# Designing an antibody against an ABM domain

The target is an ABM domain-containing protein from the Terrabacteria group, possibly just one domain of it. Its site spans a helical surface and a neighbouring loop and strand, mixing hydrophobic side chains with polar and charged ones.

Target sequence: MQNGLTVELVTFKLNEGADEAAFLQAADAVMADTRQLPGYVRRELLKGDDGQWIDVVHWRSRADALAAAELFNTLPSAQAFGSFLDFTSLTMLHPVQALVWDN

Starting antibody Fv, numbered sequentially along each chain: VH: EVQLVESGGGLVQPGGSLRLSCAASGFTLFAYQMNWVRQAPGKGLEWVGFIQPLLFNYTTEYSTSVKGRFTISRDNSKNTLYLQMNSLRAEDTAVYYCARILLSFEIDFWGQGTLVTVSS VL: DIQMTQSPSSLSASVGDRVTITCRASSSIYQVHWYQQKPGKAPKLLIYDTSNLQSGVPSRFSGSGSGTDYTLTISSLQPEDFATYYCQQGTNFHTTFGQGTKLEIK

The two are predicted to dock like this:
């Protein structure tokens, strides 16, 4: 098993009154740019309970995740995506995969 | 090399105003959340406020102790962060640090600090 | 708001001792960060995400914990470890510090 990927795990709620369909369009629009960032492996956007959203991004390393965050801020699509988020509800973790089951 | 250099501290009377600067180099300021953190003489660290990166439209938040009196701003062309301090009080006497925030909300770089003394 | 309470407030120990500093959150959090501050200097990041050493930090430093209870451990105290240590909650945008623990070398 190679060194585990860094998993960026972001939880948030949308701003009060936000249009979920518009948010999902903004999320989809940023995907093409996100997948081109160095170290990107995969991403899932999950809808949880009580208006909670979970954005899961796999990076080759924490250094790649940090560099990507800087580049992400230069993308107009990312700014549109970010405008939907209630940042006061935002949590963020970067655990490393300890074990991976992949079948 | 990442560097943060604060300036603009000094002696000011109660009720006065002062503007601190934080010159950033080695990284692009608008891409990071930036904090102001202060430390009164002989005391612990106290969060003052932040400014969010471009992703969150540079939104600012302040501790209740300074809200309405302090304003964080930035000049991206100069890669410089500012803290405008108005209606200064004796309890605002502290060393003021600017700080870069990474994705897990850790502070990976601090400036050297600049001393603000509010005294008659 | 999450409050962080460190203990002890101050601690004296000898070179070579094992030292443990604790940090308690008022409600459950996911991670803490630890900072070292020497007199007259800015703090520096020591440990991030509870247990990961920042680059250049000696391996005698370690961190652990979960929920409300977190610890910083120095396995064999050195003279250069004389400093004040701060924890910070690392779950969200709120930057909340513990009150600090002053470590003095006997």
């Amino acid at each position: 098993m190679q060194n585990g990927l860094t998993v960026e795990l972001v939880t948030f709620k949308l701003n009060e009154g936000a249009d979920e369909a518009a948010f999902l369009q903004a999320a989809d629009a940023v995907m093409a740019d996100t997948r081109q960032l160095p170290g990107y492996v995969r991403r899932e956007l999950l809808k949880g309970d009580d208006g909670q959203w979970i954005d899961v991004v796999h990076w080759r390393s924490r250094a790649d995740a940090l560099a990507a965050a800087e580049l992400f801020n230069t993308l107009p699509s990312a700014q549109a995506f970010g405008s939907f988020l209630d940042f006061t509800s935002l949590t963020m973790l970067h655990p490393v995969q300890a074990l991976v089951w992949d079948n | 090399e990442v560097q943060l250099v604060e300036s603009g501290g000094g002696l000011v009377q109660p009720g006065g105003s002062l503007r601190l600067s934080c010159a950033a180099s080695g990284f692009t300021l608008f891409a990071y959340q930036m904090n102001w953190v202060r430390q009164a003489p002989g005391k612990g660290l106290e969060w003052v406020g932040f400014i969010q990166p471009l992703l969150f439209n540079y939104t600012t938040e302040y501790s209740t102790s300074v809200k309405g009196r302090f304003t964080i701003s930035r000049d991206n062309s100069k890669n410089t962060l500012y803290l405008q301090m108005n209606s200064l009080r004796a309890e605002d006497t502290a060393v003021y640090y600017c700080a870069r925030i990474l994705l897990s909300f850790e502070i990976d770089f601090w400036g050297q600090g600049t001393l603000v003394t509010v005294s008659s | 708001d999450i409050q962080m309470t460190q203990s002890p407030s101050s601690l004296s120990a000898s070179v070579g001792d094992r030292v443990t500093i604790t940090c308690r959150a008022s409600s459950s959090i996911y991670q803490v960060h630890w900072y070292q501050q020497k007199p007259g200097k800015a703090p520096k990041l020591l440990i991030y995400d509870t247990s990961n050493l920042q680059s250049g930090v000696p391996s005698r430093f370690s961190g652990s914990g979960s929920g409300t209870d977190y610890t910083l451990t120095i396995s064999s105290l050195q003279p250069e470890d004389f400093a004040t240590y701060y924890c910070q909650q690392g779950t969200n945008f709120h930057t909340t510090f513990g009150q600090g623990t002053k470590l003095e070398i006997k």

All structures here, and all gains, losses and unchanged outcomes, are computed rather than measured. Each mutant is compared with the parent sequence, meaning the best design so far.

## The heavy-chain loops and light-chain rim

Q: What comes of heavy-chain L54→D in CDR-H2 with S104→L in CDR-H3?

A: The pair is predicted to be very harmful. In the parent sequence, L54 rests against target Q79 and S104 hydrogen-bonds to target R62 and H94. Leucine cannot supply those side-chain bonds, but the mutant's placement is too uncertain to explain the outcome.

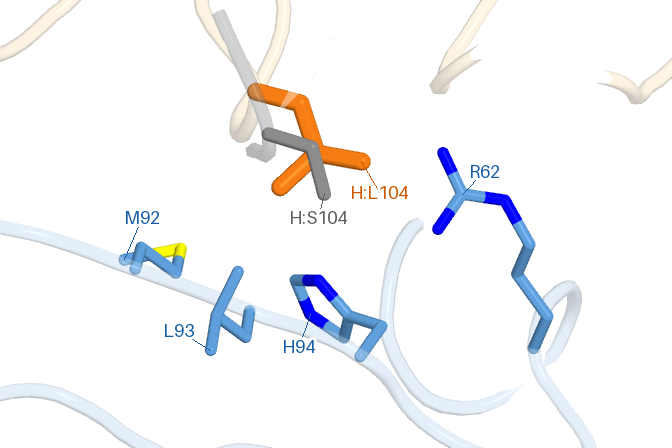
Heavy-chain S104→L near target R62, M92, L93 and H94, with the old side chain gray, the new one orange and target residues blue. Each close-up shows one of several predicted models, with close polar atoms joined by dashes; only those that persist from model to model count as bonds in the text.

Q: How does heavy-chain L55→T fare with light-chain G90→Y?

A: This mutant is predicted to be harmful. Threonine hydrogen-bonds to target N73 but gives up leucine's contacts with target F72, A78 and G82, probably a poor trade. Light-chain Y90 makes no lasting contact.

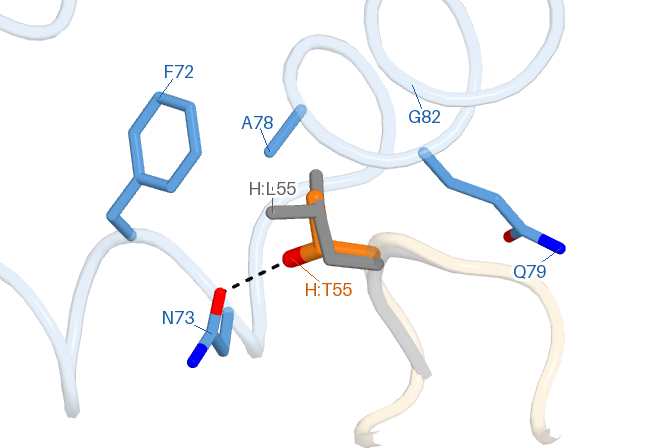
Heavy-chain L55→T with target F72, N73, A78 and G82.

Q: What about light-chain Y48→N in the framework and N92→S in CDR-L3?

A: The prediction is that they are harmful. Tyrosine lies against target R62, which the shorter asparagine hardly reaches, and that may be the cost. Light-chain position 92 only grazes target L90 either way.

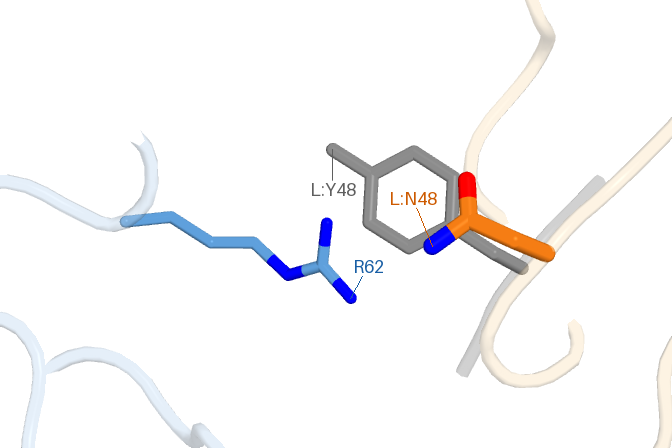
Light-chain Y48→N with target R62.

Q: What follows from heavy-chain L54→K and light-chain Y30→F?

A: Together they are predicted to be helpful, and both enter the parent sequence. K54 shifts from target Q79 to N73, adding a backbone hydrogen bond. F30, lacking tyrosine's hydroxyl, keeps target L93 and also reaches target T91. Either swap could account for the gain.

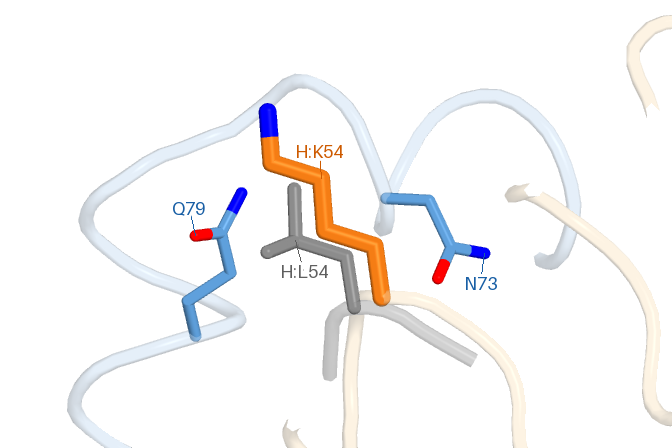
Heavy-chain L54→K with target N73 and Q79.

Q: How do heavy-chain A31→L and L55→W perform?

A: They are predicted to be harmful. L31 merely repeats alanine's contacts with target E70 and N73. W55 reaches target F72 and F81 and hydrogen-bonds to the backbone of target A78, but heavy-chain F30 loses target N73 and T74. The added bulk may displace neighbouring residues.

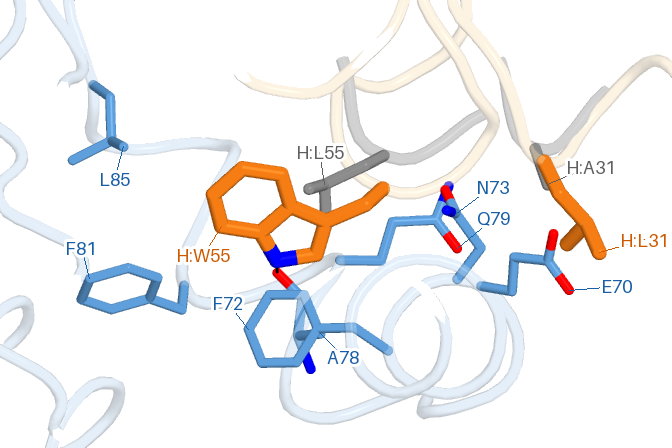
Heavy-chain L55→W and A31→L with target E70, F72, N73, A78 and F81.

## Around the target's strand

Q: What happens with light-chain F30→E and Q31→I in CDR-L1?

A: The swaps are predicted to be harmless, though without gain, so the parent sequence stays. Both positions still touch target L93, while E30 loses target T91. This edge appears tolerant of varied chemistry.

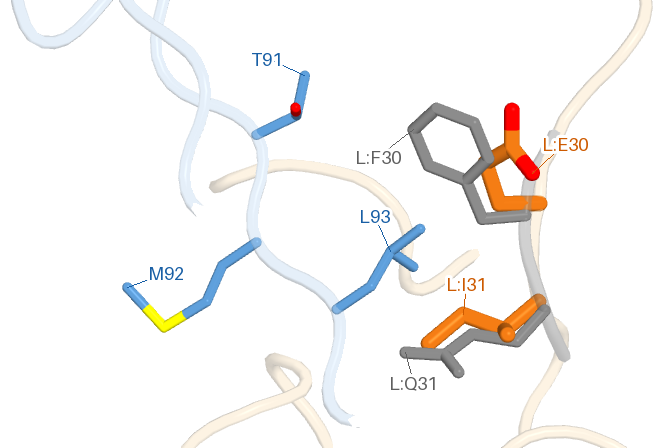
Light-chain F30→E and Q31→I with target T91, M92 and L93.

Q: What is the effect of heavy-chain P53→S with S104→N?

A: This combination is predicted to be helpful and is carried forward. Serine hydrogen-bonds to target N73, which proline only brushed. N104 trades a bond to target R62 for one to H94 and lies against target L93. Light-chain T91 also gains a backbone-to-backbone bond with target M92. Better-matched polar groups plausibly contribute.

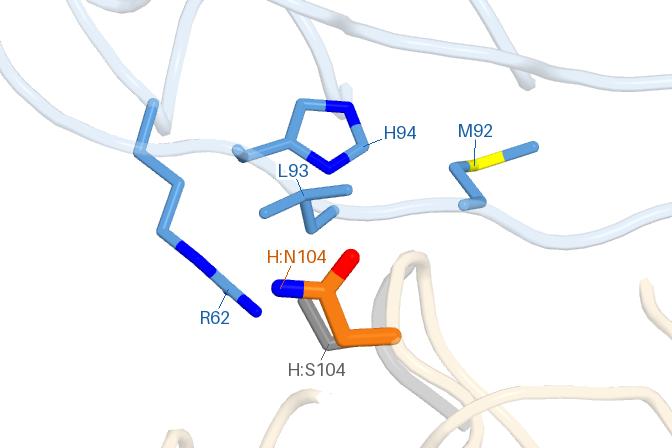
Heavy-chain S104→N with target R62, M92, L93 and H94.

Q: How do histidines fare, as heavy-chain Y32→H and L103→H?

A: The result is predicted to be very harmful. H32 loses tyrosine's hydrogen bond to target E70. H103 leaves target R62 and A65 for A69 and M92, and light-chain T91 loses its backbone bond. A polar ring may fit poorly where leucine sat.

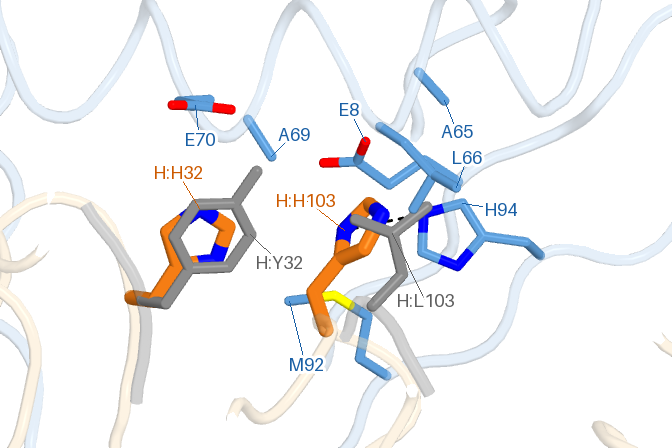
Heavy-chain L103→H and Y32→H with target A65, L66, A69, E70, M92 and H94.

Q: What if heavy-chain N104→S accompanies light-chain F93→N?

A: That is predicted to be harmful. Serine bonds to target R62 and H94 again but loses target L93. Light-chain N93 replaces aromatic packing against target F87 and L90 with a hydrogen bond to the F87 backbone. Both swaps shed nonpolar contact, a likely cost.

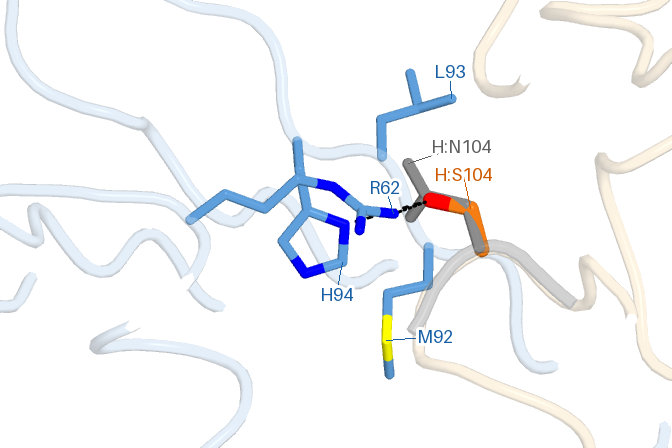
Heavy-chain N104→S with target R62, M92, L93 and H94.

## Target F87, H94 and their surroundings

Q: What do heavy-chain Q52→N and light-chain N52→S do?

A: The mutant is predicted to be helpful and becomes the parent sequence. The shorter heavy-chain N52 settles against target F87, which glutamine only skimmed. Heavy-chain F105 moves from target M92 to F87, and heavy-chain F56 gains target G82. Light-chain position 52 has no stable contact either way, so the heavy-chain swap is the likelier cause, though it is not tested alone.

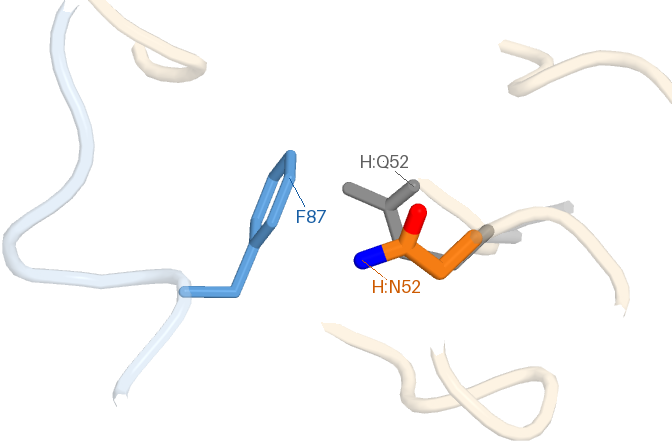
Heavy-chain Q52→N with target F87.

Q: What results from heavy-chain N104→D with light-chain I29→V?

A: This change is predicted to be harmless, and the parent sequence stands. Aspartate keeps the bond to target H94 and adds a salt bridge to target R62, perhaps offset by the cost of stripping water from charges. Neither residue at light-chain 29 consistently touches the target.

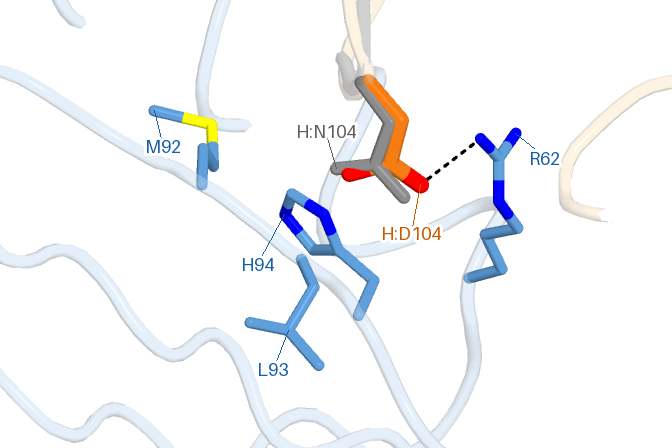
Heavy-chain N104→D with target R62, M92, L93 and H94.

Q: How does heavy-chain F56→L fare with light-chain Y48→I?

A: Replacing these rings is predicted to be harmful. L56 keeps target G82 and F87 but loses L85, suggesting that phenylalanine's reach matters. Light-chain I48 still touches target R62.

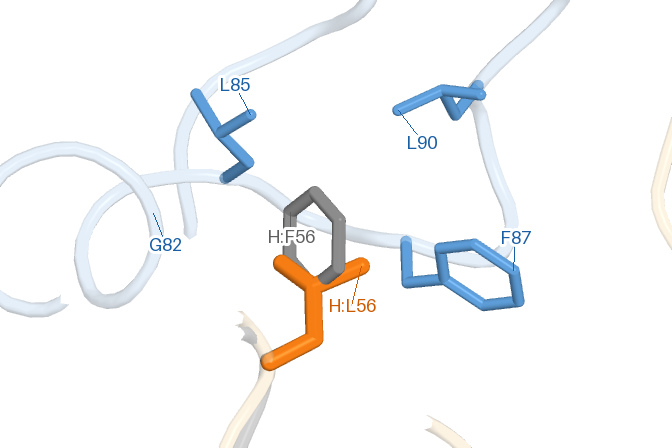
Heavy-chain F56→L with target G82, L85 and F87.

Q: What about heavy-chain L55→I and F105→L?

A: These conservative swaps are predicted to be very harmful. I55 retains target F72 and A78 but loses Q79, while L105 no longer reaches target F87. Light-chain Q31 also loses a bond to the backbone of target M92. Shape seems to matter beyond hydrophobicity.

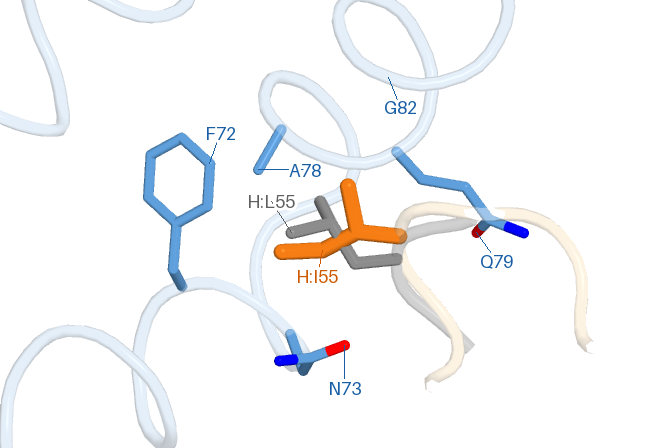
Heavy-chain L55→I with target F72, N73, A78 and Q79.

## The heavy-chain loops and light-chain CDRs

Q: What comes of heavy-chain N52→D with L103→Y?

A: A very harmful outcome is predicted. D52 still touches target F87, now with a charge beside that nonpolar ring. Y103 abandons target R62, A65, L66 and H94 for A69, M92 and N73, and heavy-chain N104 loses its bond to target H94. The larger ring probably disturbs CDR-H3.

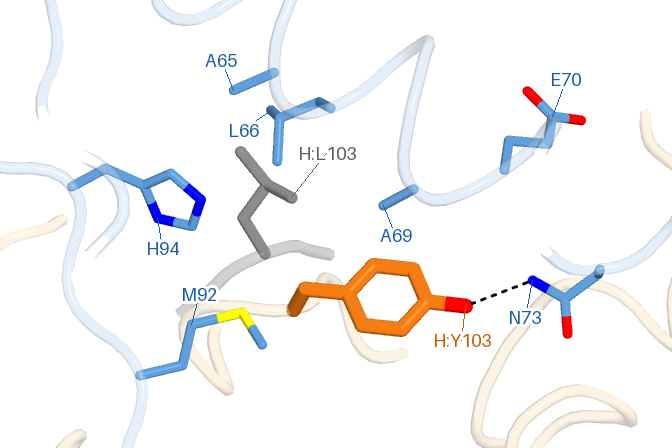
Heavy-chain L103→Y with target A65, L66, A69, N73, M92 and H94.

Q: How do heavy-chain F56→M and L103→V compare with the parent sequence?

A: They are predicted to be harmful. Methionine, like leucine before it, misses target L85. Valine keeps target L66 and H94 but loses R62 and A65, apparently too short to span the patch.

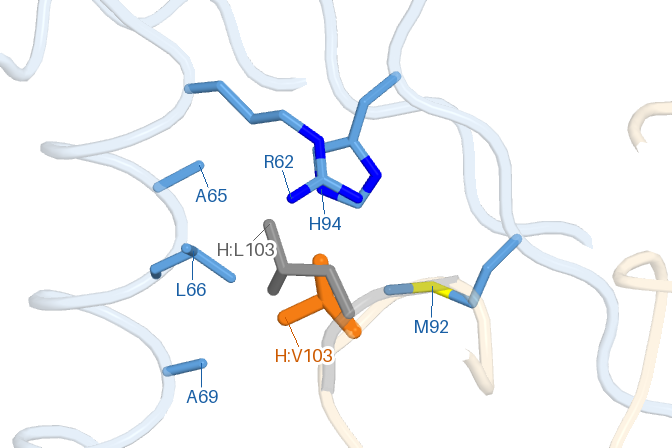
Heavy-chain L103→V with target R62, A65, L66 and H94.

Q: What follows from light-chain Q31→V and F93→R?

A: This pairing is predicted to be harmful. Valine loses glutamine's bond to the backbone of target M92. Arginine bonds to the backbone of target L90 but leaves F87 and T88, and heavy-chain F50 and N52 also lose target F87. The cluster around that ring seems to loosen.

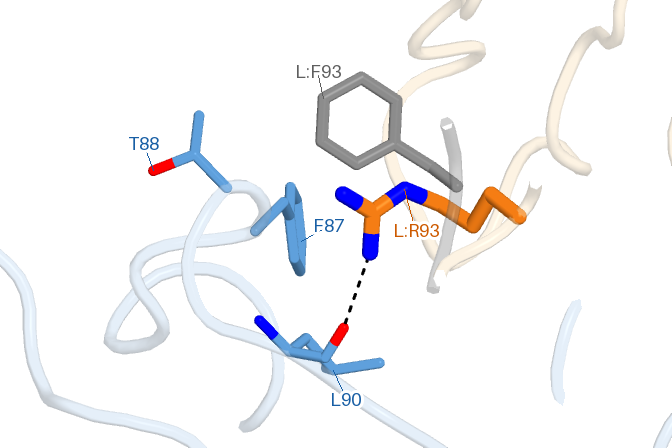
Light-chain F93→R with target F87, T88 and L90.

Q: What is the effect of heavy-chain N104→E with F105→Q?

A: The mutant is predicted to be very harmful. Glutamate still hydrogen-bonds to target H94, but Q105 loses target F87, and heavy-chain F56 loses target G82 and L85. Weakened aromatic packing is a plausible cause, though glutamate's length may contribute.

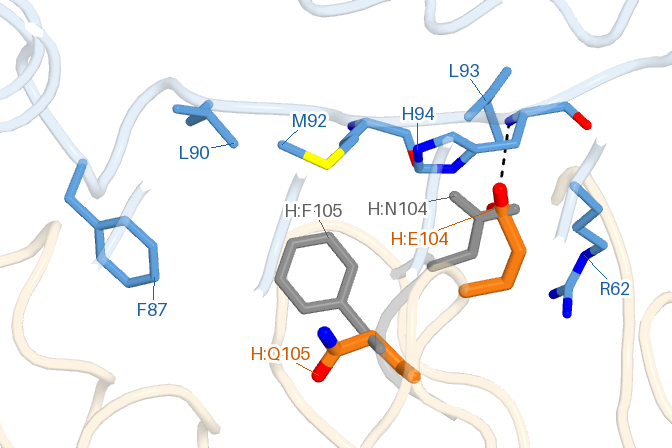
Heavy-chain N104→E and F105→Q with target R62, F87, L93 and H94.

## The whole interface

The best design carries heavy-chain Q52→N, P53→S, L54→K and S104→N, plus light-chain Y30→F and N52→S. It is predicted to be far better than the start, with a confidently modelled interface.

Final sequence: VH: EVQLVESGGGLVQPGGSLRLSCAASGFTLFAYQMNWVRQAPGKGLEWVGFINSKLFNYTTEYSTSVKGRFTISRDNSKNTLYLQMNSLRAEDTAVYYCARILLNFEIDFWGQGTLVTVSS VL: DIQMTQSPSSLSASVGDRVTITCRASSSIFQVHWYQQKPGKAPKLLIYDTSSLQSGVPSRFSGSGSGTDYTLTISSLQPEDFATYYCQQGTNFHTTFGQGTKLEIK

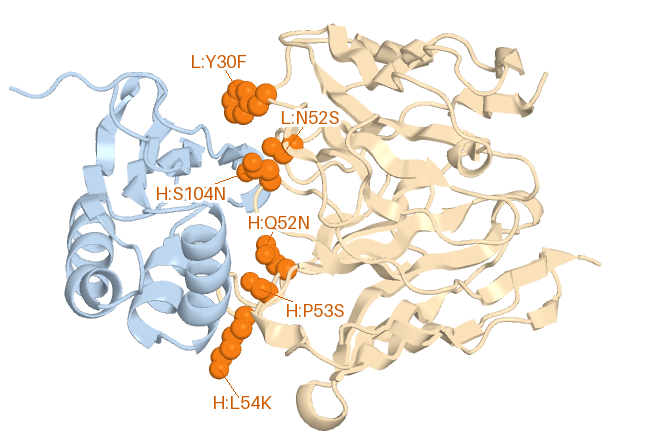
The final complex, with the target pale blue, the binder pale orange and side chains that differ from the start as orange spheres.

Because swaps come in pairs, individual preferences are inferred. Around target F87, the predictions favor aromatic rings at heavy-chain 50, 56 and 105 and light-chain 93, with asparagine at heavy-chain 52. They favor leucine at heavy-chain 55, against target F72 and A78, and at heavy-chain 103, against target A65 and L66.

The favored polar contacts join target N73 to heavy-chain S53 and nearby backbone, and target H94 to asparagine or aspartate at heavy-chain 104. Heavy-chain Y32 covers target E70. Target R62 pairs with acidic heavy-chain E106 and light-chain D49, beside light-chain Y48, while light-chain 30 is more permissive.

The predictions argue against reshaping the leucines at heavy-chain 55 and 103, replacing the rings near target F87, or trading close nonpolar packing for an extra hydrogen bond.